The starting design was a three-helix minibinder of 65 residues, set against an NlpC/P60 domain-containing protein from Thermomonosporaceae. All structures and binding outcomes described here were predicted by computation, not measured.

Target sequence: MLAAGAVLAPTVLTASTASASSDAVTTVTPVANPVTTPVATPTAATSATTKQTSWSKRHKVGLKAVAAARKQIGKPYRYGGSGPSSFDCSGLVQYVYRKAGVRLPRTADAQHQHIKRHVKFSDLATGDLVYFYGDGHTGIVSKVKGKKIYMIHAAHSGTRIKQVLLNSYYRAHFNGATRPY

Starting binder sequence: MTFAERMMRRIKKMNKREKKEALRMARRILRESKNGGLSSDEKQLVVSLMFYIDDLLEEIERRER

The predicted pose of the binder on its target:
């Protein structure tokens, strides 16, 4: 009895220590201005070029956040940490996006709920946020190489921020993705 | 010592069977929290403990190879 189940169950069910969730920020994705071309040629190339340029500008925000995340690799996890010296999962995400000019709420639940642009797993791009276990965990997509997708995340006490492959362990409990840019 | 650190120390002392039961319990708690029974901080805590248990079990199985 006094084994594993007793240890976890009383902890979760009785330790209702409400931490303030950050909730002031609903959507903070900077709107990239589409490139207005002076050549008003009514062709598919013009349309494709405009969409490509708009996406490129927005994606630079995600790339800046990932660059900030790479600088945190090796720093320790700390429950409740939001930087600069230590982080939990959503604190890392909040911190690196702030460096990219995007303000996000504090918790993974709030980040998932308030960022309006949702992304399918098949459409993940660098800078996207991924959520797991009912938004109990989050990380930032750091590399997409074919079907291999990696994230930078802060996992738990005793570990350090690192890049990991989104393998079957993570994919089995995927709970959505958002694009703050 | 924080509550999370206290829990991790207790988990580390568990035998393999107890760790597996803790892992199943953590996963059940997270599944059931869809009904709004856990705060954001509580979900994060349970997930972090689950990751810790998985790491410990992986280490045990690696040694038993």
């Amino acid at each position: 009895m006094l084994a594993a189940g007793a240890v976890l169950a009383p902890t979760v069910l009785t330790a209702s220590t409400a931490s303030a969730s950050s909730d002031a920020v609903t959507t903070v994705t900077p709107v990239a201005n589409p490139v207005t071309t002076p050549v008003a040629t009514p062709t598919a190339a013009t349309s494709a070029t405009t969409k490509q340029t708009s996406w490129s500008k927005r994606h630079k925000v995600g790339l800046k956040a990932v660059a900030a995340a790479r600088k945190q690799i090796g720093k320790p996890y700390r429950y409740g940490g939001s930087g600069p010296s230590s982080f939990d999962c959503s604190g890392l995400v909040q911190y690196v996006y702030r460096k990219a000019g995007v303000r996000l709420p504090r918790t993974a639940d709030a980040q998932h709920q308030h960022i309006k642009r949702h992304v399918k797993f098949s459409d993940l791009a660098t800078g996207d946020l991924v959520y797991f276990y009912g938004d109990g965990h989050t990380g930032i997509v750091s590399k997409v190489k074919g079907k291999k997708i990696y994230m930078i995340h802060a996992a738990h006490s005793g570990t350090r921020i690192k890049q990991v492959l989104l393998n079957s362990y993570y994919r089995a409990h995927f709970n959505g993705a958002t694009r703050p840019y | 010592m924080t509550f999370a650190e206290r829990m991790m120390r207790r988990i580390k002392k568990m035998n393999k069977r107890e760790k597996k039961e803790a892992l199943r319990m953590a996963r059940r708690i997270l599944r059931e929290s869809k009904n709004g029974g856990l705060s954001s901080d509580e979900k994060q805590l349970v997930v972090s403990l689950m990751f810790y248990i998985d790491d410990l079990l992986e280490e045990i199985e690696r040694r038993e190879r």

The binder's first two helices lay against a largely nonpolar helix near the target's N-terminus, including V7, L8, T11 and V12. The third binder helix ran from a polar region around target D88, T107 and D109 to an aromatic patch formed by target Y133, H137, H156, Y169 and Y170. Each trial altered the best design so far, called the template, and was compared with it.

## Trial 1: position 21

The first change was E to L at position 21, in helix 2, where the glutamate grazed target A4. Predicted affinity stayed about the same, and the template was kept. The leucine found no steady partner, and binder F3, M7 and R10 lost contacts with target A15, T11 and V7, respectively. This edge of the interface appeared to tolerate some loosening.

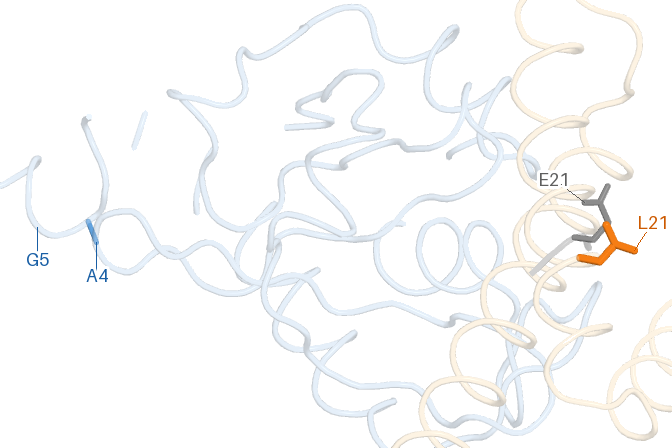
E to L at position 21 near target A4 and G5, with the old side chain gray, the new one orange and target residues blue. Only one of the repeated predictions is pictured each time, with dashes for its possible hydrogen bonds; the text goes by what most predictions agree on, which may be fewer bonds.

## Trial 2: position 11

In helix 1, I to V at position 11 shortened a side chain that only brushed target L8. The variant ranked about level with the template and was set aside. Valine made no lasting target contact, suggesting that the extra carbon of isoleucine had contributed little.

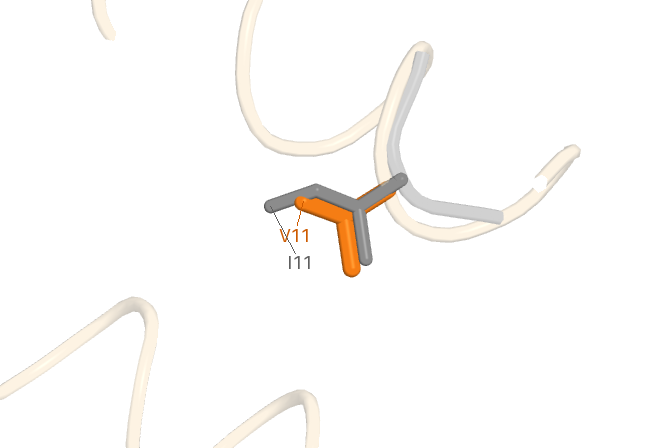
I to V at position 11, with the old binder laid onto the new pose and no target residue near enough to draw.

## Trial 3: position 43

The change K to D at position 43 replaced a helix 3 lysine that hydrogen-bonded to the backbone of target G134. The variant was predicted to bind far worse and was dropped. It could not be placed reliably on the target, so its contacts were unknown. An aspartate side chain could not have donated the same hydrogen bond, and its charge may have been repelled by nearby target D109.

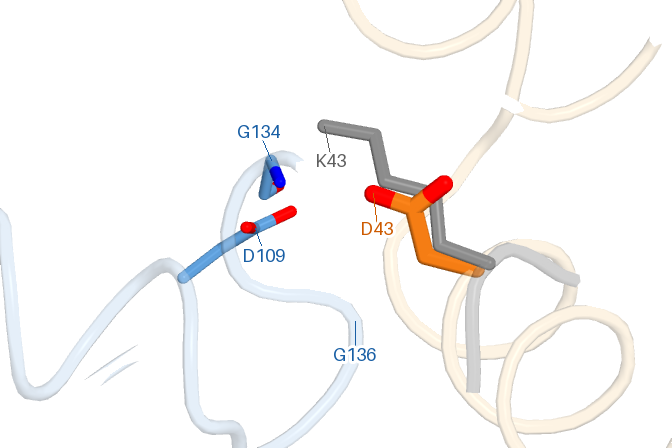
K to D at position 43, with the variant laid onto the earlier pose beside target D109, G134 and G136.

## Trial 4: position 8

The change M to Q at position 8 replaced a helix 1 methionine resting against target S157. Predicted affinity increased, and the variant became the template. Glutamine kept that contact and added a hydrogen bond to the S157 backbone. Elsewhere, binder E42 replaced F3 against target A15, and binder V46 lost touch with target V12. The likely benefit was an amide of similar reach to methionine that could satisfy a polar group on the target loop.

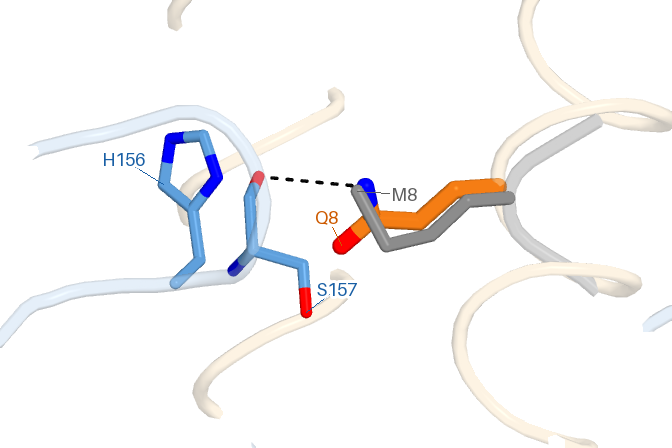
M to Q at position 8, beside target H156 and S157.

## Trial 5: positions 30 and 40

This trial combined L to I at position 30 with S to G at position 40. The leucine had skimmed target Y133, and the serine had rested on target T107. The pair was favored by the calculation, and both changes were carried forward.

Binder I30 settled against Y133, while G40 only brushed target T107 and D109. Binder Q44 left target Y79 and D88, met G136, and hydrogen-bonded to S90 and the backbone of A108. Better packing at position 30 or less bulk at position 40 could have helped, but neither change was tested alone.

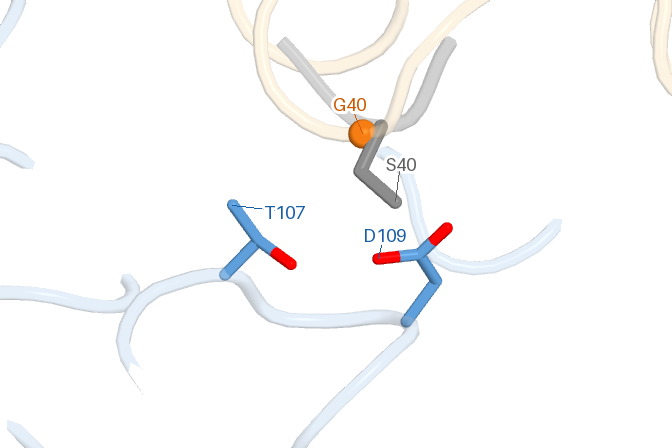
S to G at position 40, beside target T107 and D109.

## Trial 6: position 50

In helix 3, M to I at position 50 altered another residue lying against target Y133. The variant was predicted to bind better and became the template. Isoleucine kept the contact, and binder R27 gained a hydrogen bond to the same tyrosine. Binder K43 formed a salt bridge with target D109, and binder V46 regained target V12. The stiffer, branched side chain may have seated the helices more favorably, spreading the benefit beyond its own position.

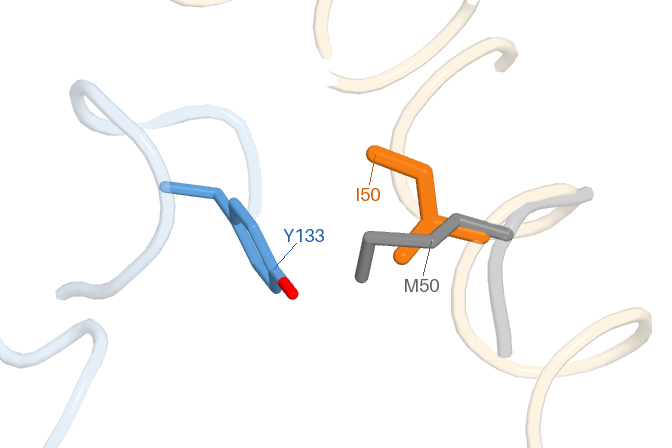
M to I at position 50, beside target Y133.

## Trial 7: positions 40 and 43

The changes were G to H at position 40, which lightly touched target T107 and D109, and K to T at position 43, the salt-bridge partner of D109. Predicted affinity decreased sharply, and the template was retained.

Histidine lay against T107, but threonine merely grazed target G136 and the salt bridge was gone. Binder Q44 returned from target S90 to Y79 and D88, and helix 1 lost some contacts. Added bulk and lost charge pairing were both plausible causes, and this trial could not separate them.

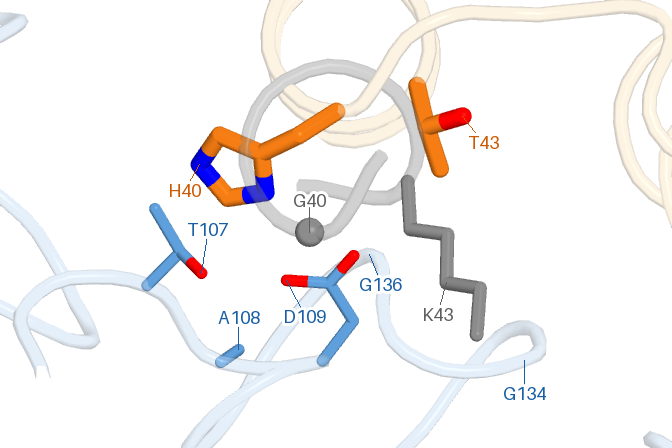
G to H at position 40 and K to T at position 43, near target T107, D109, G134 and G136.

## Trial 8: position 44

The change Q to E at position 44 put a charge on a residue that contacted target C89 and G136 and hydrogen-bonded to S90 and the A108 backbone. The ranking hardly moved, and glutamine stayed. Glutamate preserved all these interactions, although it sat near the like charge of target D88. Its similar shape and retained hydrogen bonds may have offset any repulsion.

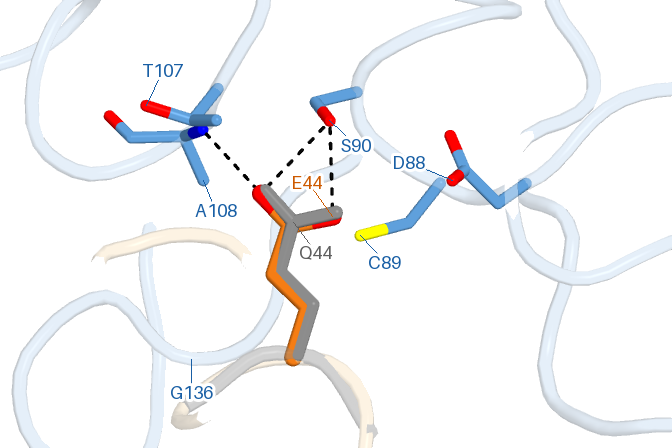
Q to E at position 44, among target D88, C89, S90, A108 and G136.

## Trial 9: positions 44 and 47

Here Q to K at position 44 was paired with V to A at position 47. The glutamine had bonded to target S90 and A108, while the valine lay against target Y133 and G136. The combination was strongly disfavored by the calculation and was discarded.

Lysine gave up those hydrogen bonds and formed a salt bridge with target D88, but also approached the positive target R106. Alanine kept the valine's partners with less surface to offer. The bond between binder R27 and target Y133 disappeared, as did the contact of binder F51 with target A155. Repulsion, thinner packing or both may have outweighed the new salt bridge.

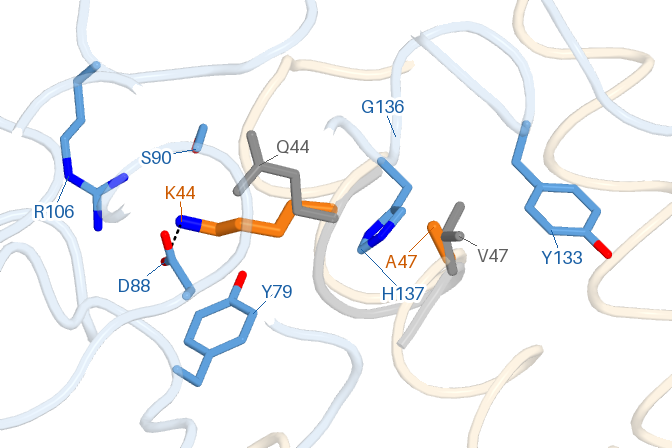
Q to K at position 44 and V to A at position 47, near target D88, S90, R106, Y133 and G136.

## Trial 10: position 5

In helix 1, E to M at position 5 replaced a glutamate in marginal contact with target S157. Predicted binding was essentially unchanged, and the template stood. Methionine found no stable contact, probably because the position was too peripheral to bury a nonpolar side chain.

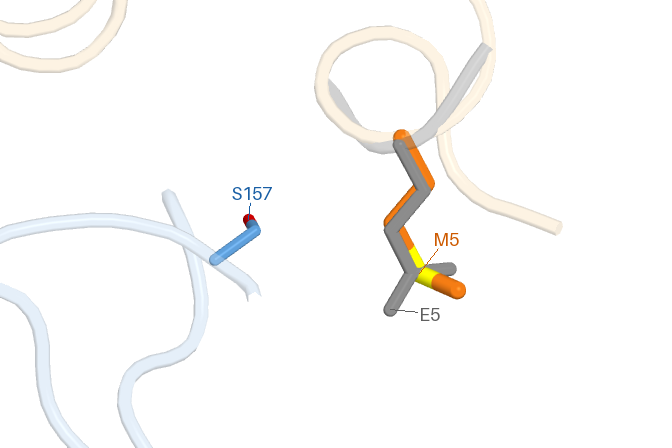
E to M at position 5, near target S157.

## Trial 11: position 22

The change A to L at position 22 enlarged a helix 2 residue that sat against target L8. The variant ranked about the same and was not adopted. The binder shifted, bringing leucine against target M1 instead. Binder M14 lost target A4 and V7, and binder F3 lost target A15. The extra bulk seemed to exchange one set of contacts for another without net benefit.

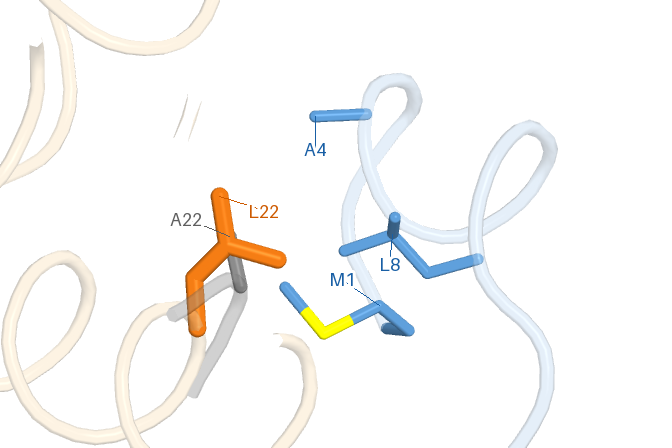
A to L at position 22, with target M1, A4 and L8.

## Trial 12: positions 43 and 51

This trial joined K to Y at position 43 with F to V at position 51. The lysine had paired with target D109, and the phenylalanine had nestled among target Y133, H137, A155, H156, Y169 and Y170. The variant ranked far worse, leaving the template in place. No dependable pose emerged. Losing either the positive charge or the ring that filled the aromatic pocket could have been responsible.

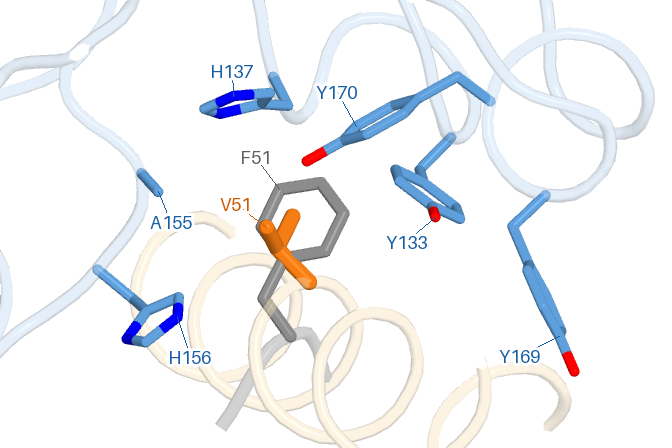
F to V at position 51, among target Y133, H137, A155, H156, Y169 and Y170.

## Trial 13: position 40

The single change G to K at position 40 placed a long side chain where glycine had just reached target T107 and D109. It was predicted to destabilize the complex greatly and was not kept. Lysine lay against both residues but formed no salt bridge with the aspartate. These added contacts did not themselves explain the loss. Taken with the serine and histidine variants, the result suggested that this end of helix 3 had little room for a side chain.

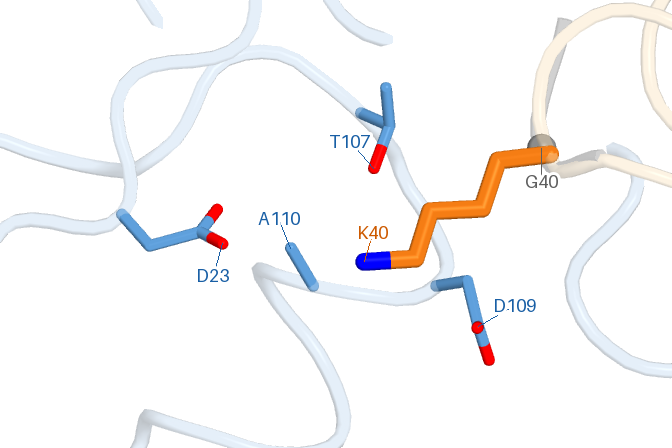
G to K at position 40, near target D23, T107, D109 and A110.

## Trial 14: position 54

The change D to F at position 54 replaced an aspartate that touched target Y169 and hydrogen-bonded to it. Predicted affinity fell steeply, so aspartate was retained. The variant's placement was too uncertain to assign contacts. Phenylalanine could not have kept the side-chain hydrogen bond, and its ring may have crowded the rim of the pocket occupied by binder F51.

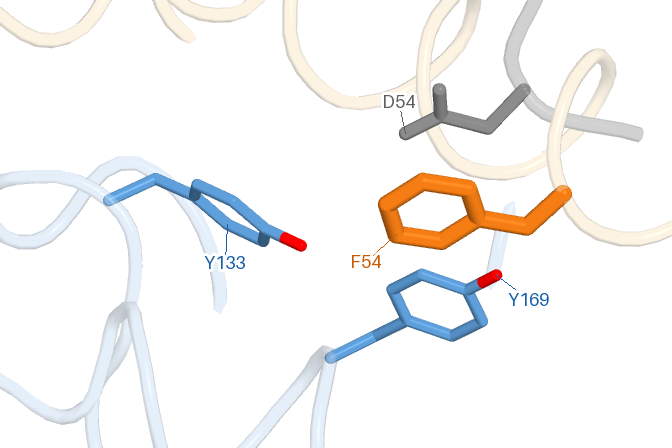
D to F at position 54, beside target Y133 and Y169.

## Trial 15: positions 27 and 44

The changes were R to Y at position 27 and Q to N at position 44. The arginine had hydrogen-bonded to target Y133, and the glutamine to target S90 and the A108 backbone. The calculation showed no clear preference, and the template remained.

The new tyrosine lay against target Y133 and H173, the shorter asparagine bonded to target D88, and binder V47 gained contact with target H137. Each replacement may have found a comparable interaction, although a gain at one position could also have masked a loss at the other.

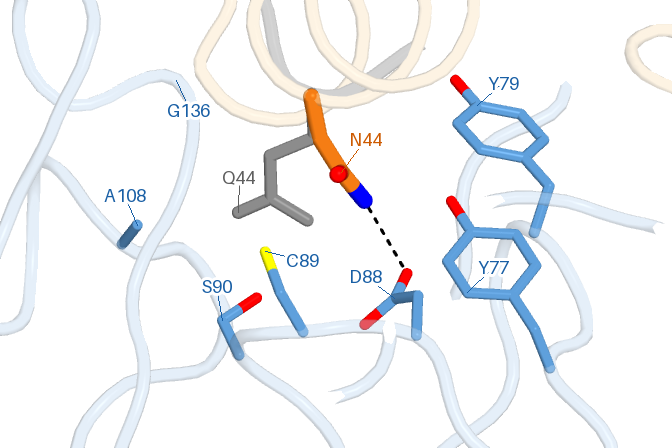
Q to N at position 44, among target Y79, D88, C89, S90 and A108.

## Trial 16: positions 17 and 51

Here R to I at position 17 accompanied F to V at position 51. The arginine had only glanced off target M1, whereas the phenylalanine occupied the aromatic pocket. The variant was predicted to bind far worse and was dropped. It yielded no trustworthy pose, like the other variant with valine at position 51. That shared result pointed to loss of the ring as the likely cause, though this change was never tested alone.

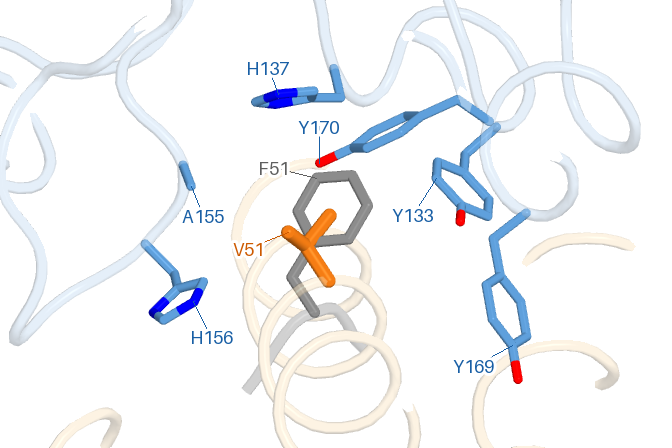
F to V at position 51, with target Y133, H137, A155, H156, Y169 and Y170.

## Trial 17: positions 7 and 41

This trial combined M to I at position 7, which contacted target V7 and T11, with D to R at position 41, whose backbone hydrogen-bonded to target Y79. Predicted affinity was about the same, and neither change was kept. Isoleucine held only T11, and arginine preserved the bond to Y79. The charge reversal was probably tolerated because that bond did not involve the binder's side chain.

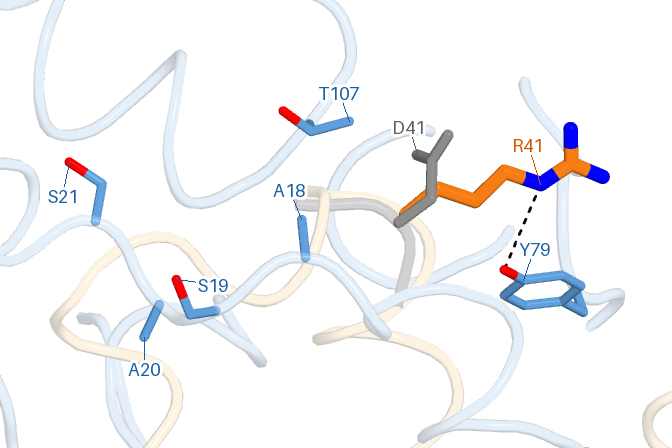
D to R at position 41, near target S19, A20, Y79 and T107.

## The best design and what the target favored

The best design came from trial 6 and ranked far better than the start. It carried M to Q at position 8, L to I at position 30, S to G at position 40 and M to I at position 50.

Final binder sequence: MTFAERMQRRIKKMNKREKKEALRMARRIIRESKNGGLSGDEKQLVVSLIFYIDDLLEEIERRER

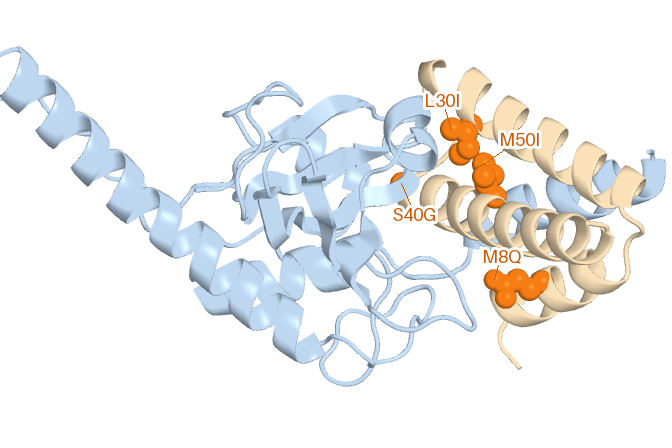
The whole final complex, with the target pale blue, the binder pale orange and side chains that differ from the start as orange spheres.

The predictions favored a binder anchored through helix 3. At the target's aromatic patch, they favored a large ring at binder position 51, a small hydrogen-bond acceptor at 54, and branched nonpolar residues at 30, 47 and 50 around target Y133, with the clearest evidence among those three for isoleucine at 50. In the polar region, they favored glycine at binder position 40 and a long, positive side chain at 43 facing target D109, while position 44 accepted an amide or an acid. In helix 1, they preferred a glutamine at position 8 that could reach the backbone of target S157.

Changes at binder positions 5, 7, 11, 21, 22 and 41 made little predicted difference. The features to avoid, by the calculation, were bulk at 40, an acid at 43 and a large nonpolar ring at 54. Paired changes also cautioned against a neutral residue at 43, a small one at 51, and lysine at 44 together with alanine at 47.